# Stepwise mutation of a nanobody against a bacterial DUF192 protein

The site considered here, on a bacterial DUF192 domain-containing protein, poses a problem of mixed chemistry. It consists mostly of loops, with a short helical stretch, and sets acidic and basic side chains among prolines and aromatic rings. A binder must cover the nonpolar surface while accommodating the charges beside it. All structures and outcomes here are computed rather than measured, so experiments could give different answers.

Target sequence: MVLEPEGAPPVEVRVEVADTPAARQRGLMFRRHMPRDAGMLFIFPRAEPRSFWMRNTFLALDILFIGADRRVVGVVEHASPLTDDSRAVEADSQYVLEVHAGFARTHSLSTGTPVRFTGLPEE

Starting nanobody sequence: QVQLVESGGGLVQAGGSLRLSCAASGITGRIFYMAWYRQDPGKQRALVARIFSSGRIIYDDSVKGRFTISRDNAKNTVHLQMNSLKPEDTAVYYCNALSVSNPEGYWGQGTQVTVSS

Predicted starting complex, target first:
């Protein structure tokens, strides 16, 4: 997938897709390693508010919430590993991207950033 | 075991009122929001009202000013006060809860609301 921040170079992320209930519930749990340009893309059947937690998740993550219009609607930076604290955005999102912590700041990713999905069905 | 149990549905004349209640039990983790959805035959469920743990509330435009959602956080209970009911409000109403531990959320079995003219 590609994120296109205003005034910064486009960013390509290689994503593993979680598009089933079981895959979304597991997420990146128990993962100890992930390439720095990799992430997980969560795909939901509808745009609704989402809440994520870091239980059983060893990686420190940035969480990008993406609306049905394929624009970032929220960013949670530096979600701490192994916590039950929830990370949530009240805006509707249909997609959620999890990447390494610091990724959003490094690449100037913020609310409003357009997103393109490559190799995924258009929905 | 998670259970969402709706109550308060039934038959009422147009212009009347009903109060729906939903009690949630067995949910692990904090509840991010509770909501009411409605479903018409052959259609997908549609949002009626949502209340977040922050206290922020969203209503569908068709019910604003007539319906009021409220929540008892201590009991994980949500209510929908339905005033000035219209025949168009006839549907099955579902309770919905999103907890931090389950990104898929939880659903009740639904309660029928029928508004006669």
């Amino acid at each position: 997938m590609v994120l296109e921040p205003e005034g910064a170079p486009p960013v390509e992320v290689r994503v593993e897709v979680a598009d089933t209930p079981a895959a979304r519930q597991r997420g990146l749990m128990f993962r100890r390693h992930m390439p720095r340009d990799a992430g997980m893309l969560f795909i939901f059947p509808r745009a609704e508010p989402r809440s994520f937690w870091m239980r059983n998740t060893f990686l420190a993550l940035d969480i990008l919430f993406i609306g049905a219009d394929r624009r970032v609607v929220g960013v949670v930076e530096h979600a701490s590993p192994l916590t039950d604290d929830s990370r949530a955005v009240e805006a509707d999102s249909q997609y959620v991207l999890e990447v390494h912590a610091g990724f959003a700041r490094t690449h100037s990713l913020s609310t409003g950033t357009p997103v393109r999905f490559t190799g995924l069905p258009e929905e | 075991q998670v259970q969402l149990v709706e109550s308060g549905g039934g038959l009422v004349q147009a212009g009347g009122s009903l109060r729906l209640s939903c009690a949630a039990s067995g949910i692990t983790g904090r509840i991010f929001y509770m909501a009411w959805y409605r479903q018409d035959p052959g259609k997908q469920r549609a949002l009626v009202a949502r209340i977040f743990s922050s206290g922020r509330i969203i209503y569908d435009d068709s019910v604003k000013g007539r319906f009021t959602i409220s929540r008892d956080n201590a009991k994980n209970t949500v209510h929908l006060q339905m005033n000035s009911l219209k025949p168009e409000d006839t549907a099955v109403y579902y309770c919905n809860a999103l907890s931090v531990s389950n990104p898929e959320g939880y659903w009740g079995q639904g309660t029928q609301v029928t508004v006669s003219s």

Residues are numbered sequentially along each chain, not by an antibody scheme. Mutations are always in the nanobody, and each step is compared with the reference, meaning the best design so far. The first reference is the starting nanobody, which the model cannot place on the target with confidence.

## Step 1: R50M

With R50M in CDR2, the nanobody is predicted to bind worse. Methionine keeps a long, flexible side chain but removes the positive charge. Neither version has a reliable binding geometry, so the loss cannot be traced to a contact, and arginine stays.

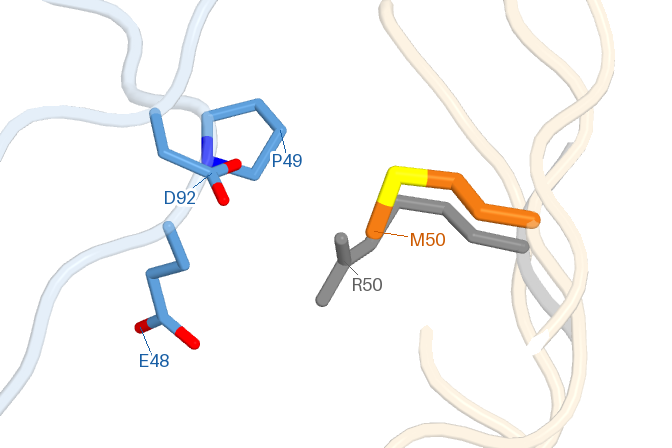
R50M is shown with the old side chain in gray, the new one in orange, and target Glu48, Pro49 and Asp92 in blue. The close-ups each come from a single predicted structure, whose polar contacts are dashed; the text counts only contacts that most of the models share.

## Step 2: F32Y + E104Q

Predicted affinity is lower for F32Y + E104Q, and the pair is dropped. The first mutation adds a hydroxyl to a CDR1 ring, and the second neutralizes a CDR3 acid. The complex remains uncertain, and either could be responsible.

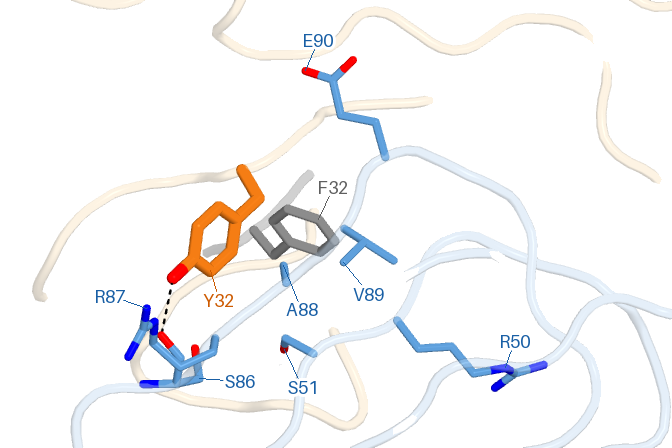
F32Y is drawn with target Arg50, Ser51 and the stretch from Ser86 to Glu90.

## Step 3: F32R

F32R makes the nanobody less likely to bind, by the model. A flat, nonpolar ring gives way to a flexible cation. No dependable contacts are available, but the result suggests that the ring is worth keeping, and the reference is unchanged.

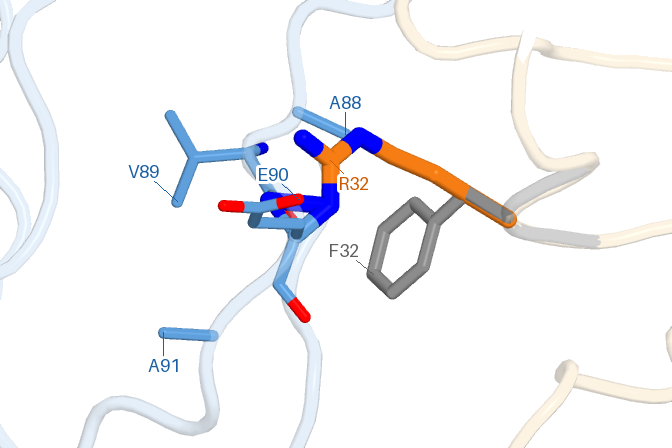
F32R appears beside target Ala88, Val89, Glu90 and Ala91, with the old binder superimposed on the new pose.

## Step 4: R50K

The conservative mutation R50K is predicted to bind worse and is set aside. Lysine preserves the charge, so charge alone seems insufficient at nanobody position 50. Arginine's reach or its broad hydrogen-bonding group may matter, although the placement is too uncertain to tell.

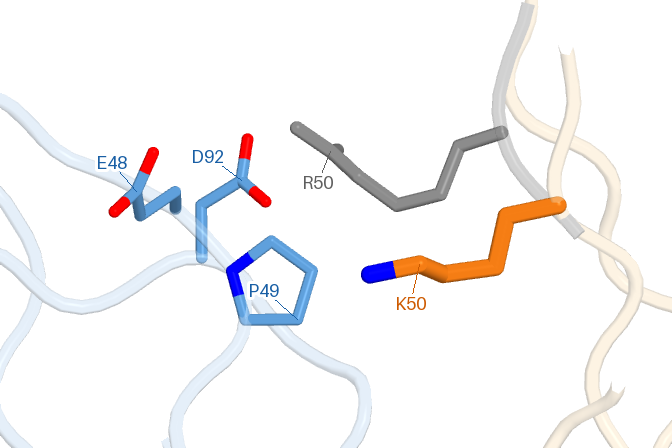
R50K is shown near target Glu48, Pro49 and Asp92.

## Step 5: R30Q + S54L + L98Y

Together, R30Q + S54L + L98Y lower the predicted affinity. They remove a charge from CDR1, replace a small hydroxyl with a hydrophobe in CDR2, and introduce an aromatic ring in CDR3. No trustworthy interface emerges to separate their effects, and none is kept.

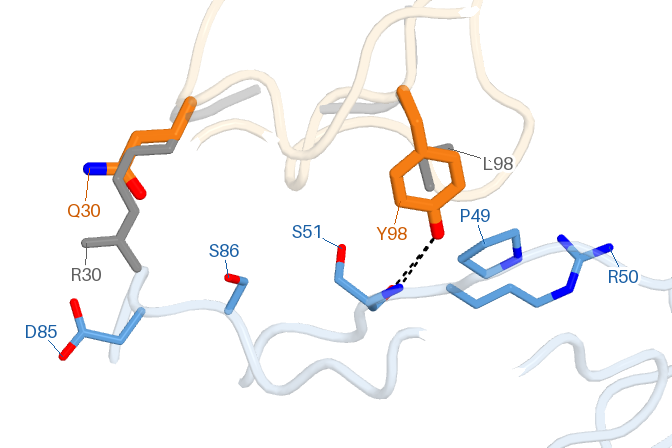
L98Y and R30Q are drawn with target Pro49, Arg50, Ser51, Asp85 and Ser86.

## Step 6: R50A + V100I

The R50A + V100I variant is less likely to bind, by the model, and is discarded. It truncates the CDR2 arginine and slightly enlarges a CDR3 hydrophobe, again without a settled pose. Losing arginine could suffice, given the earlier steps, so the effect of isoleucine is unknown.

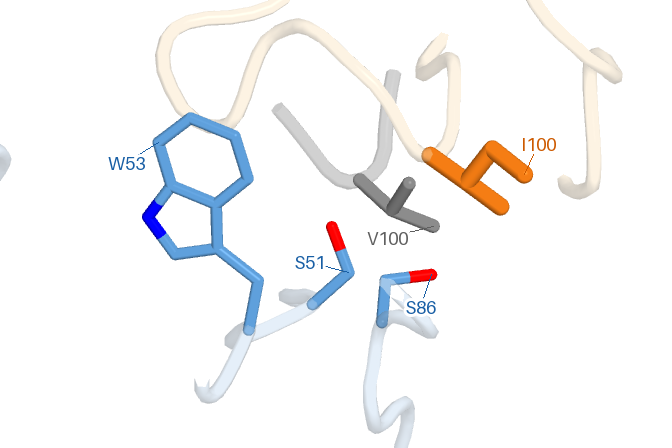
V100I is shown with target Ser51, Trp53 and Ser86.

## Step 7: P103F

P103F leaves predicted affinity about the same. Exchanging a rigid CDR3 proline for a large aromatic residue does not resolve how the nanobody sits on the target, and the starting design remains the reference.

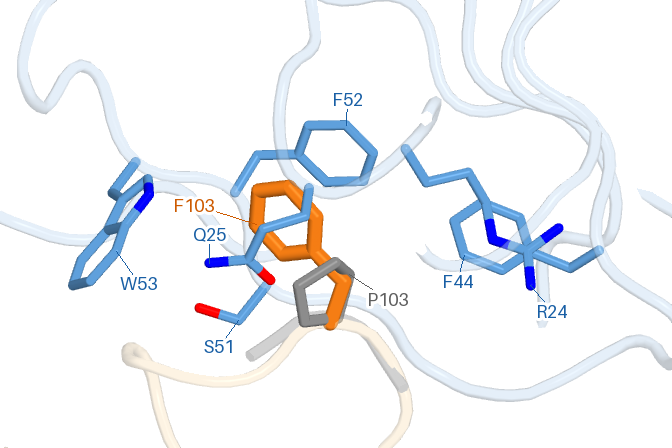
P103F appears among target Arg24, Gln25, Phe44, Ser51, Phe52 and Trp53.

## Step 8: R30L

The R30L variant is predicted to bind about as well as the reference. Arg30 has no reliable placement, and the leucine that replaces it only grazes target Ser86. Such marginal contact with a small polar residue presumably offers little, and the mutation is not adopted.

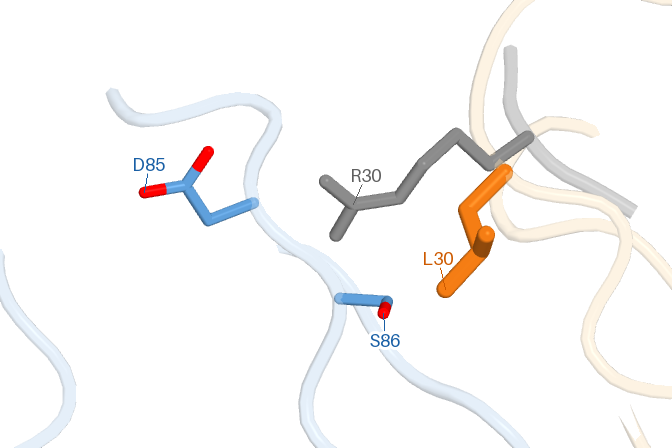
R30L is drawn beside target Asp85 and Ser86.

## Step 9: F32I + S101R + E104V

The combination F32I + S101R + E104V is predicted to bind worse. It removes the CDR1 ring at position 32 and makes CDR3 more positive by adding a base and removing an acid. The geometry stays unresolved, no single cause can be assigned, and the reference stands.

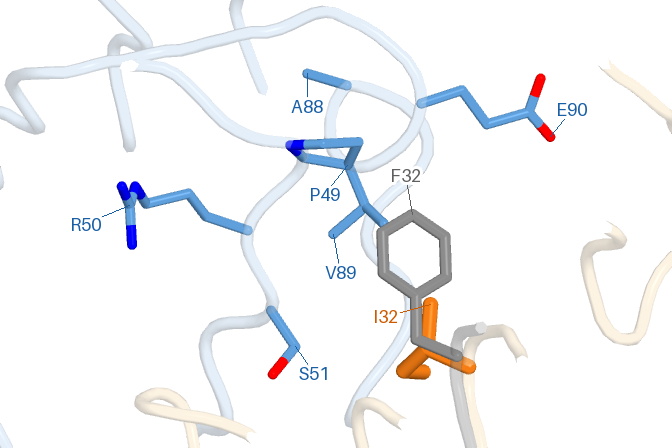
F32I is shown with target Pro49, Arg50, Ser51, Ala88, Val89 and Glu90.

## Step 10: F32H + R50H + V100L

With F32H + R50H + V100L, predicted affinity is lower, so these mutations are left behind. Histidine is smaller and more polar than phenylalanine, and shorter and less often charged than arginine. Either replacement might be costly, as might leucine's different branching, but no credible pose distinguishes them.

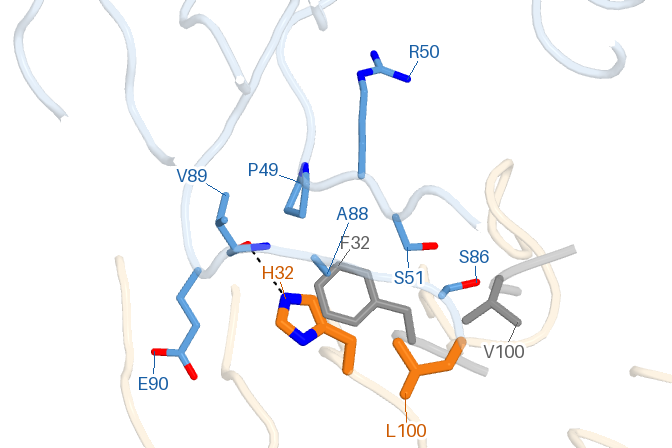
F32H and V100L are drawn with target Pro49, Arg50, Ser51, Ser86, Ala88, Val89 and Glu90.

## Step 11: P103L

P103L is predicted to bind better and becomes the reference. Where the proline could not be placed reliably, Leu103 rests against target Arg24 and Phe52. An aliphatic side chain plausibly suits the aromatic face and the hydrocarbon stem of the arginine. Since phenylalanine brings no gain in step 7, shape may count for more than hydrophobic bulk.

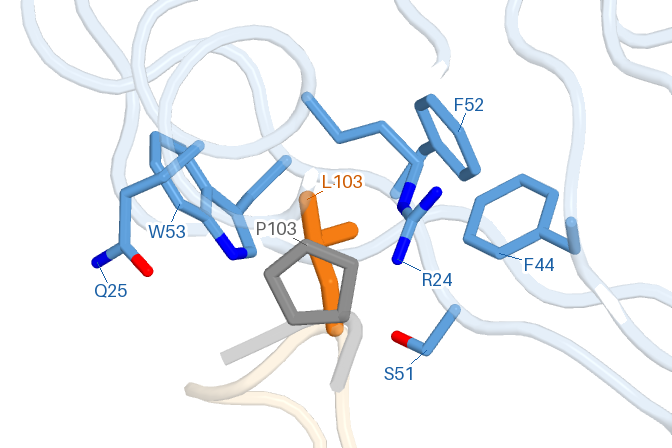
P103L is shown among target Arg24, Gln25, Phe44, Ser51, Phe52 and Trp53.

## Step 12: S53D + R56S

By the model, S53D + R56S makes the nanobody more likely to bind, and both mutations are carried forward. Arg56 lies against target Glu90 and forms a salt bridge with it, whereas Ser56 offers a hydrogen bond. Ser53 has no consistent target contact, while Asp53 brings a negative charge close to that same glutamate.

These contacts do not explain the gain, since an attractive ion pair is lost and a potential repulsion appears. A smaller residue at position 56 may let CDR2 sit more comfortably, but neither mutation is tested alone.

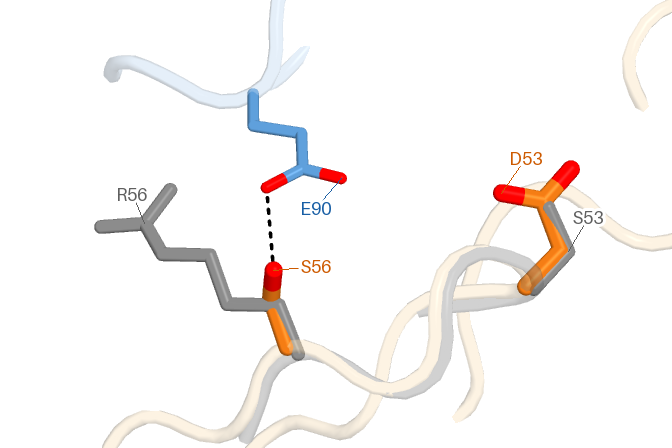
R56S and S53D are drawn with target Glu90.

## Step 13: F32L

Predicted affinity is far lower with F32L, which is rejected. In the reference, nanobody Phe32 lies along target Ala88, Val89 and Glu90. With leucine, the model no longer finds a convincing complex. Because leucine is also hydrophobic, the ring's size and flatness are probably what this surface requires, and the earlier variants at this position are consistent with a close fit.

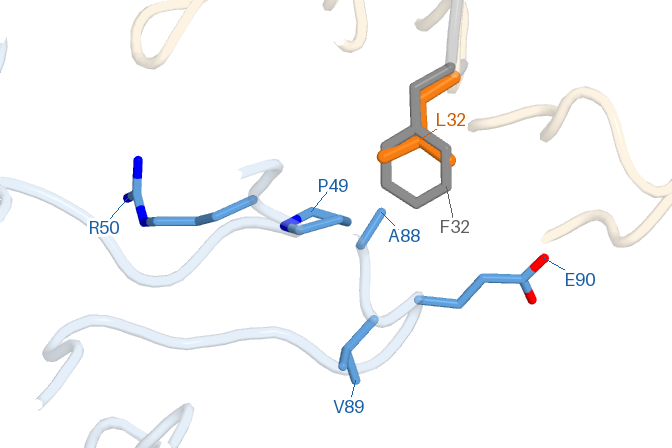
F32L appears with target Pro49, Arg50, Ala88, Val89 and Glu90.

## Step 14: R30P

The R30P variant is predicted to bind better and takes over as the reference. Neither arginine nor proline makes steady contact with the target, but new interactions appear elsewhere. Nanobody Phe32 reaches target Ser51, framework Tyr37 hydrogen-bonds to target Glu48, and Val100 meets target Trp53.

The effect therefore seems indirect. Proline restricts the backbone and may hold CDR1 in a useful shape, which would also explain why simply removing the charge with leucine makes little difference in step 8.

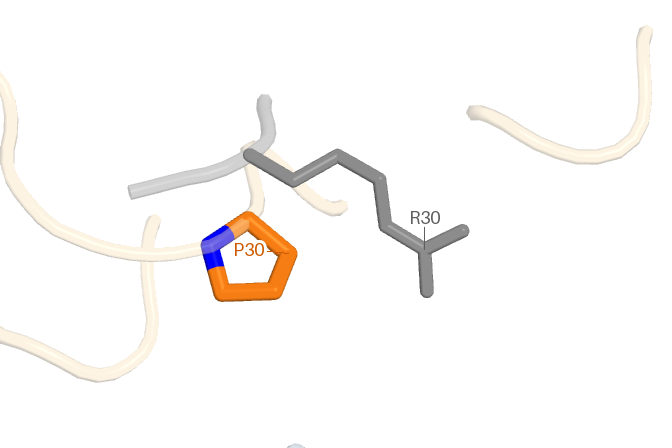
R30P is shown with no target residue close enough to be drawn.

## Step 15: S56N + L103P + E104D

Predicted affinity is higher with S56N + L103P + E104D, and this variant is the new reference. Asn56 keeps serine's hydrogen bond to target Glu90 and also packs against it. Asp104, though shorter than glutamate, preserves both the contact with target Pro21 and the salt bridge to Arg24.

The restored Pro103 touches target Arg24 and Phe52, as leucine does, and adds packing with Gln25 and Phe44. The backbone hydrogen bond at this position switches from target Gln25 to target Arg50. Elsewhere, nanobody Thr28 gains contact with target Trp53, and Leu98 with target Ser51.

The credit cannot be divided among the mutations. Still, the return of a residue whose replacement helps in step 11 suggests that the preference at position 103 depends on the surrounding sequence.

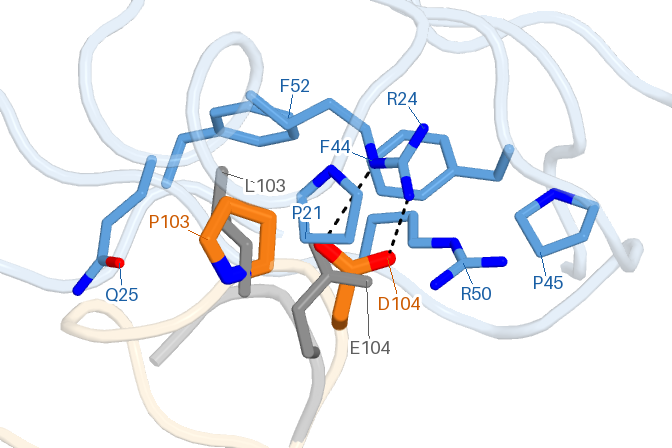
L103P and E104D are drawn with target Pro21, Arg24, Gln25, Phe44, Pro45, Arg50 and Phe52.

## Step 16: P103M

P103M is predicted to bind worse, so proline is retained. Methionine keeps contact with target Arg24, Phe44 and Phe52 and reaches Phe42, but gives up the packing with Gln25 and the backbone hydrogen bond to target Arg50. Nanobody Thr28 also loses target Trp53, and Val100 loses target Phe52. In this background, the longer, flexible residue seems to unsettle the wider interface.

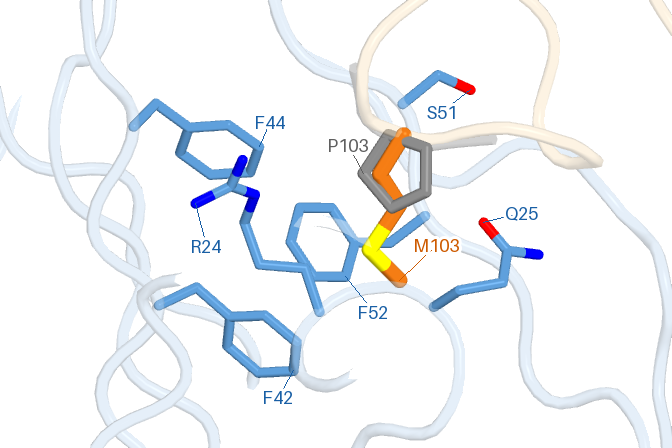
P103M is shown among target Arg24, Gln25, Phe42, Phe44, Ser51 and Phe52.

## Step 17: Y33F + N56D

The model rates Y33F + N56D less likely to bind, and the reference is kept. Phe33 covers target Pro49 just as tyrosine does. Asp56 still lies against target Glu90, but exchanges asparagine's hydrogen bond for a like-charge encounter, with nanobody Asp53 already nearby. Repulsion is the likelier cause, although a role for the lost tyrosine hydroxyl cannot be excluded.

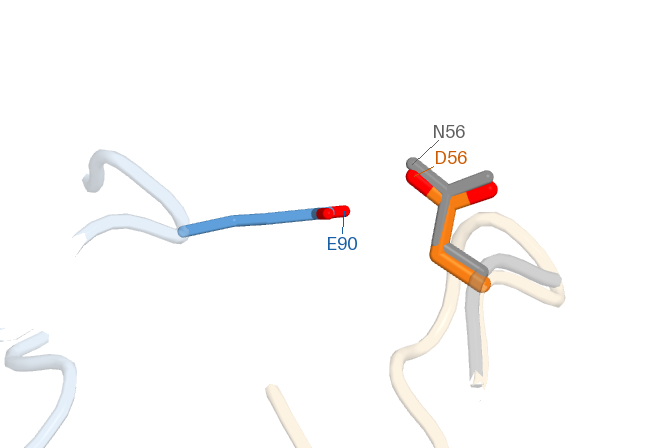
N56D is drawn beside target Glu90.

## The resulting design

The best design overall is that of step 15, which differs from the start by R30P + S53D + R56N + E104D. It is predicted to bind far better than the starting nanobody, and its interface is modelled with confidence.

Final nanobody sequence: QVQLVESGGGLVQAGGSLRLSCAASGITGPIFYMAWYRQDPGKQRALVARIFDSGNIIYDDSVKGRFTISRDNAKNTVHLQMNSLKPEDTAVYYCNALSVSNPDGYWGQGTQVTVSS

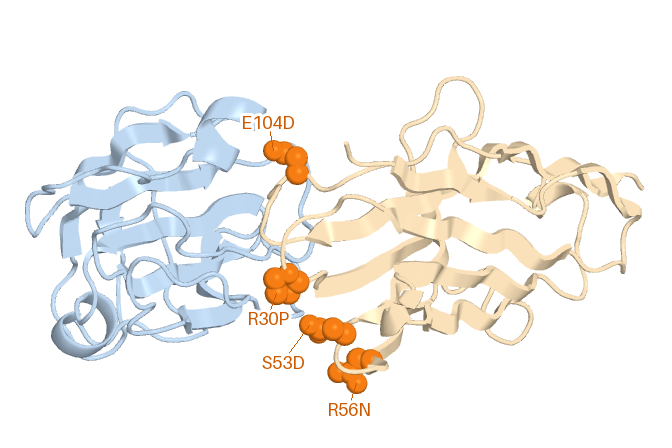
The whole complex is shown with the target in pale blue, the nanobody in pale orange, and side chains that differ from the start as orange spheres.

## What this target wants from a binder

The predictions favor phenylalanine at nanobody position 32, where it bridges the target's Pro49–Ser51 and Ala88–Glu90 segments. They also favor arginine at nanobody position 50, which packs against target Pro49 and forms a salt bridge with Asp92. Every variant that replaces either residue fares worse, including the single mutations to leucine at 32 and lysine at 50.

In CDR3, the preferred arrangement has a compact nonpolar residue at 103, proline in the final context, against target Arg24, Gln25, Phe44 and Phe52. An acid at 104 pairs with target Arg24. Nanobody Leu98, Val100 and Ser101, with Thr28 from CDR1, cover the target's Arg50–Trp53 stretch, though none is varied alone.

Target Glu90 is best met by neutral hydrogen-bond donors, here nanobody Ser54 and Asn56. Nanobody Tyr33 and Phe52 add aromatic cover for target Pro49, and Tyr37 hydrogen-bonds to target Glu48. Away from direct contact, proline is favored at position 30, probably for its effect on loop shape.

The predictions argue against losing the nanobody's Phe32 or Arg50, against methionine at 103 in the final context, and, less firmly, against an acid at 56. Asp53 is present near target Glu90 in the best design, but nothing shows that it helps by itself.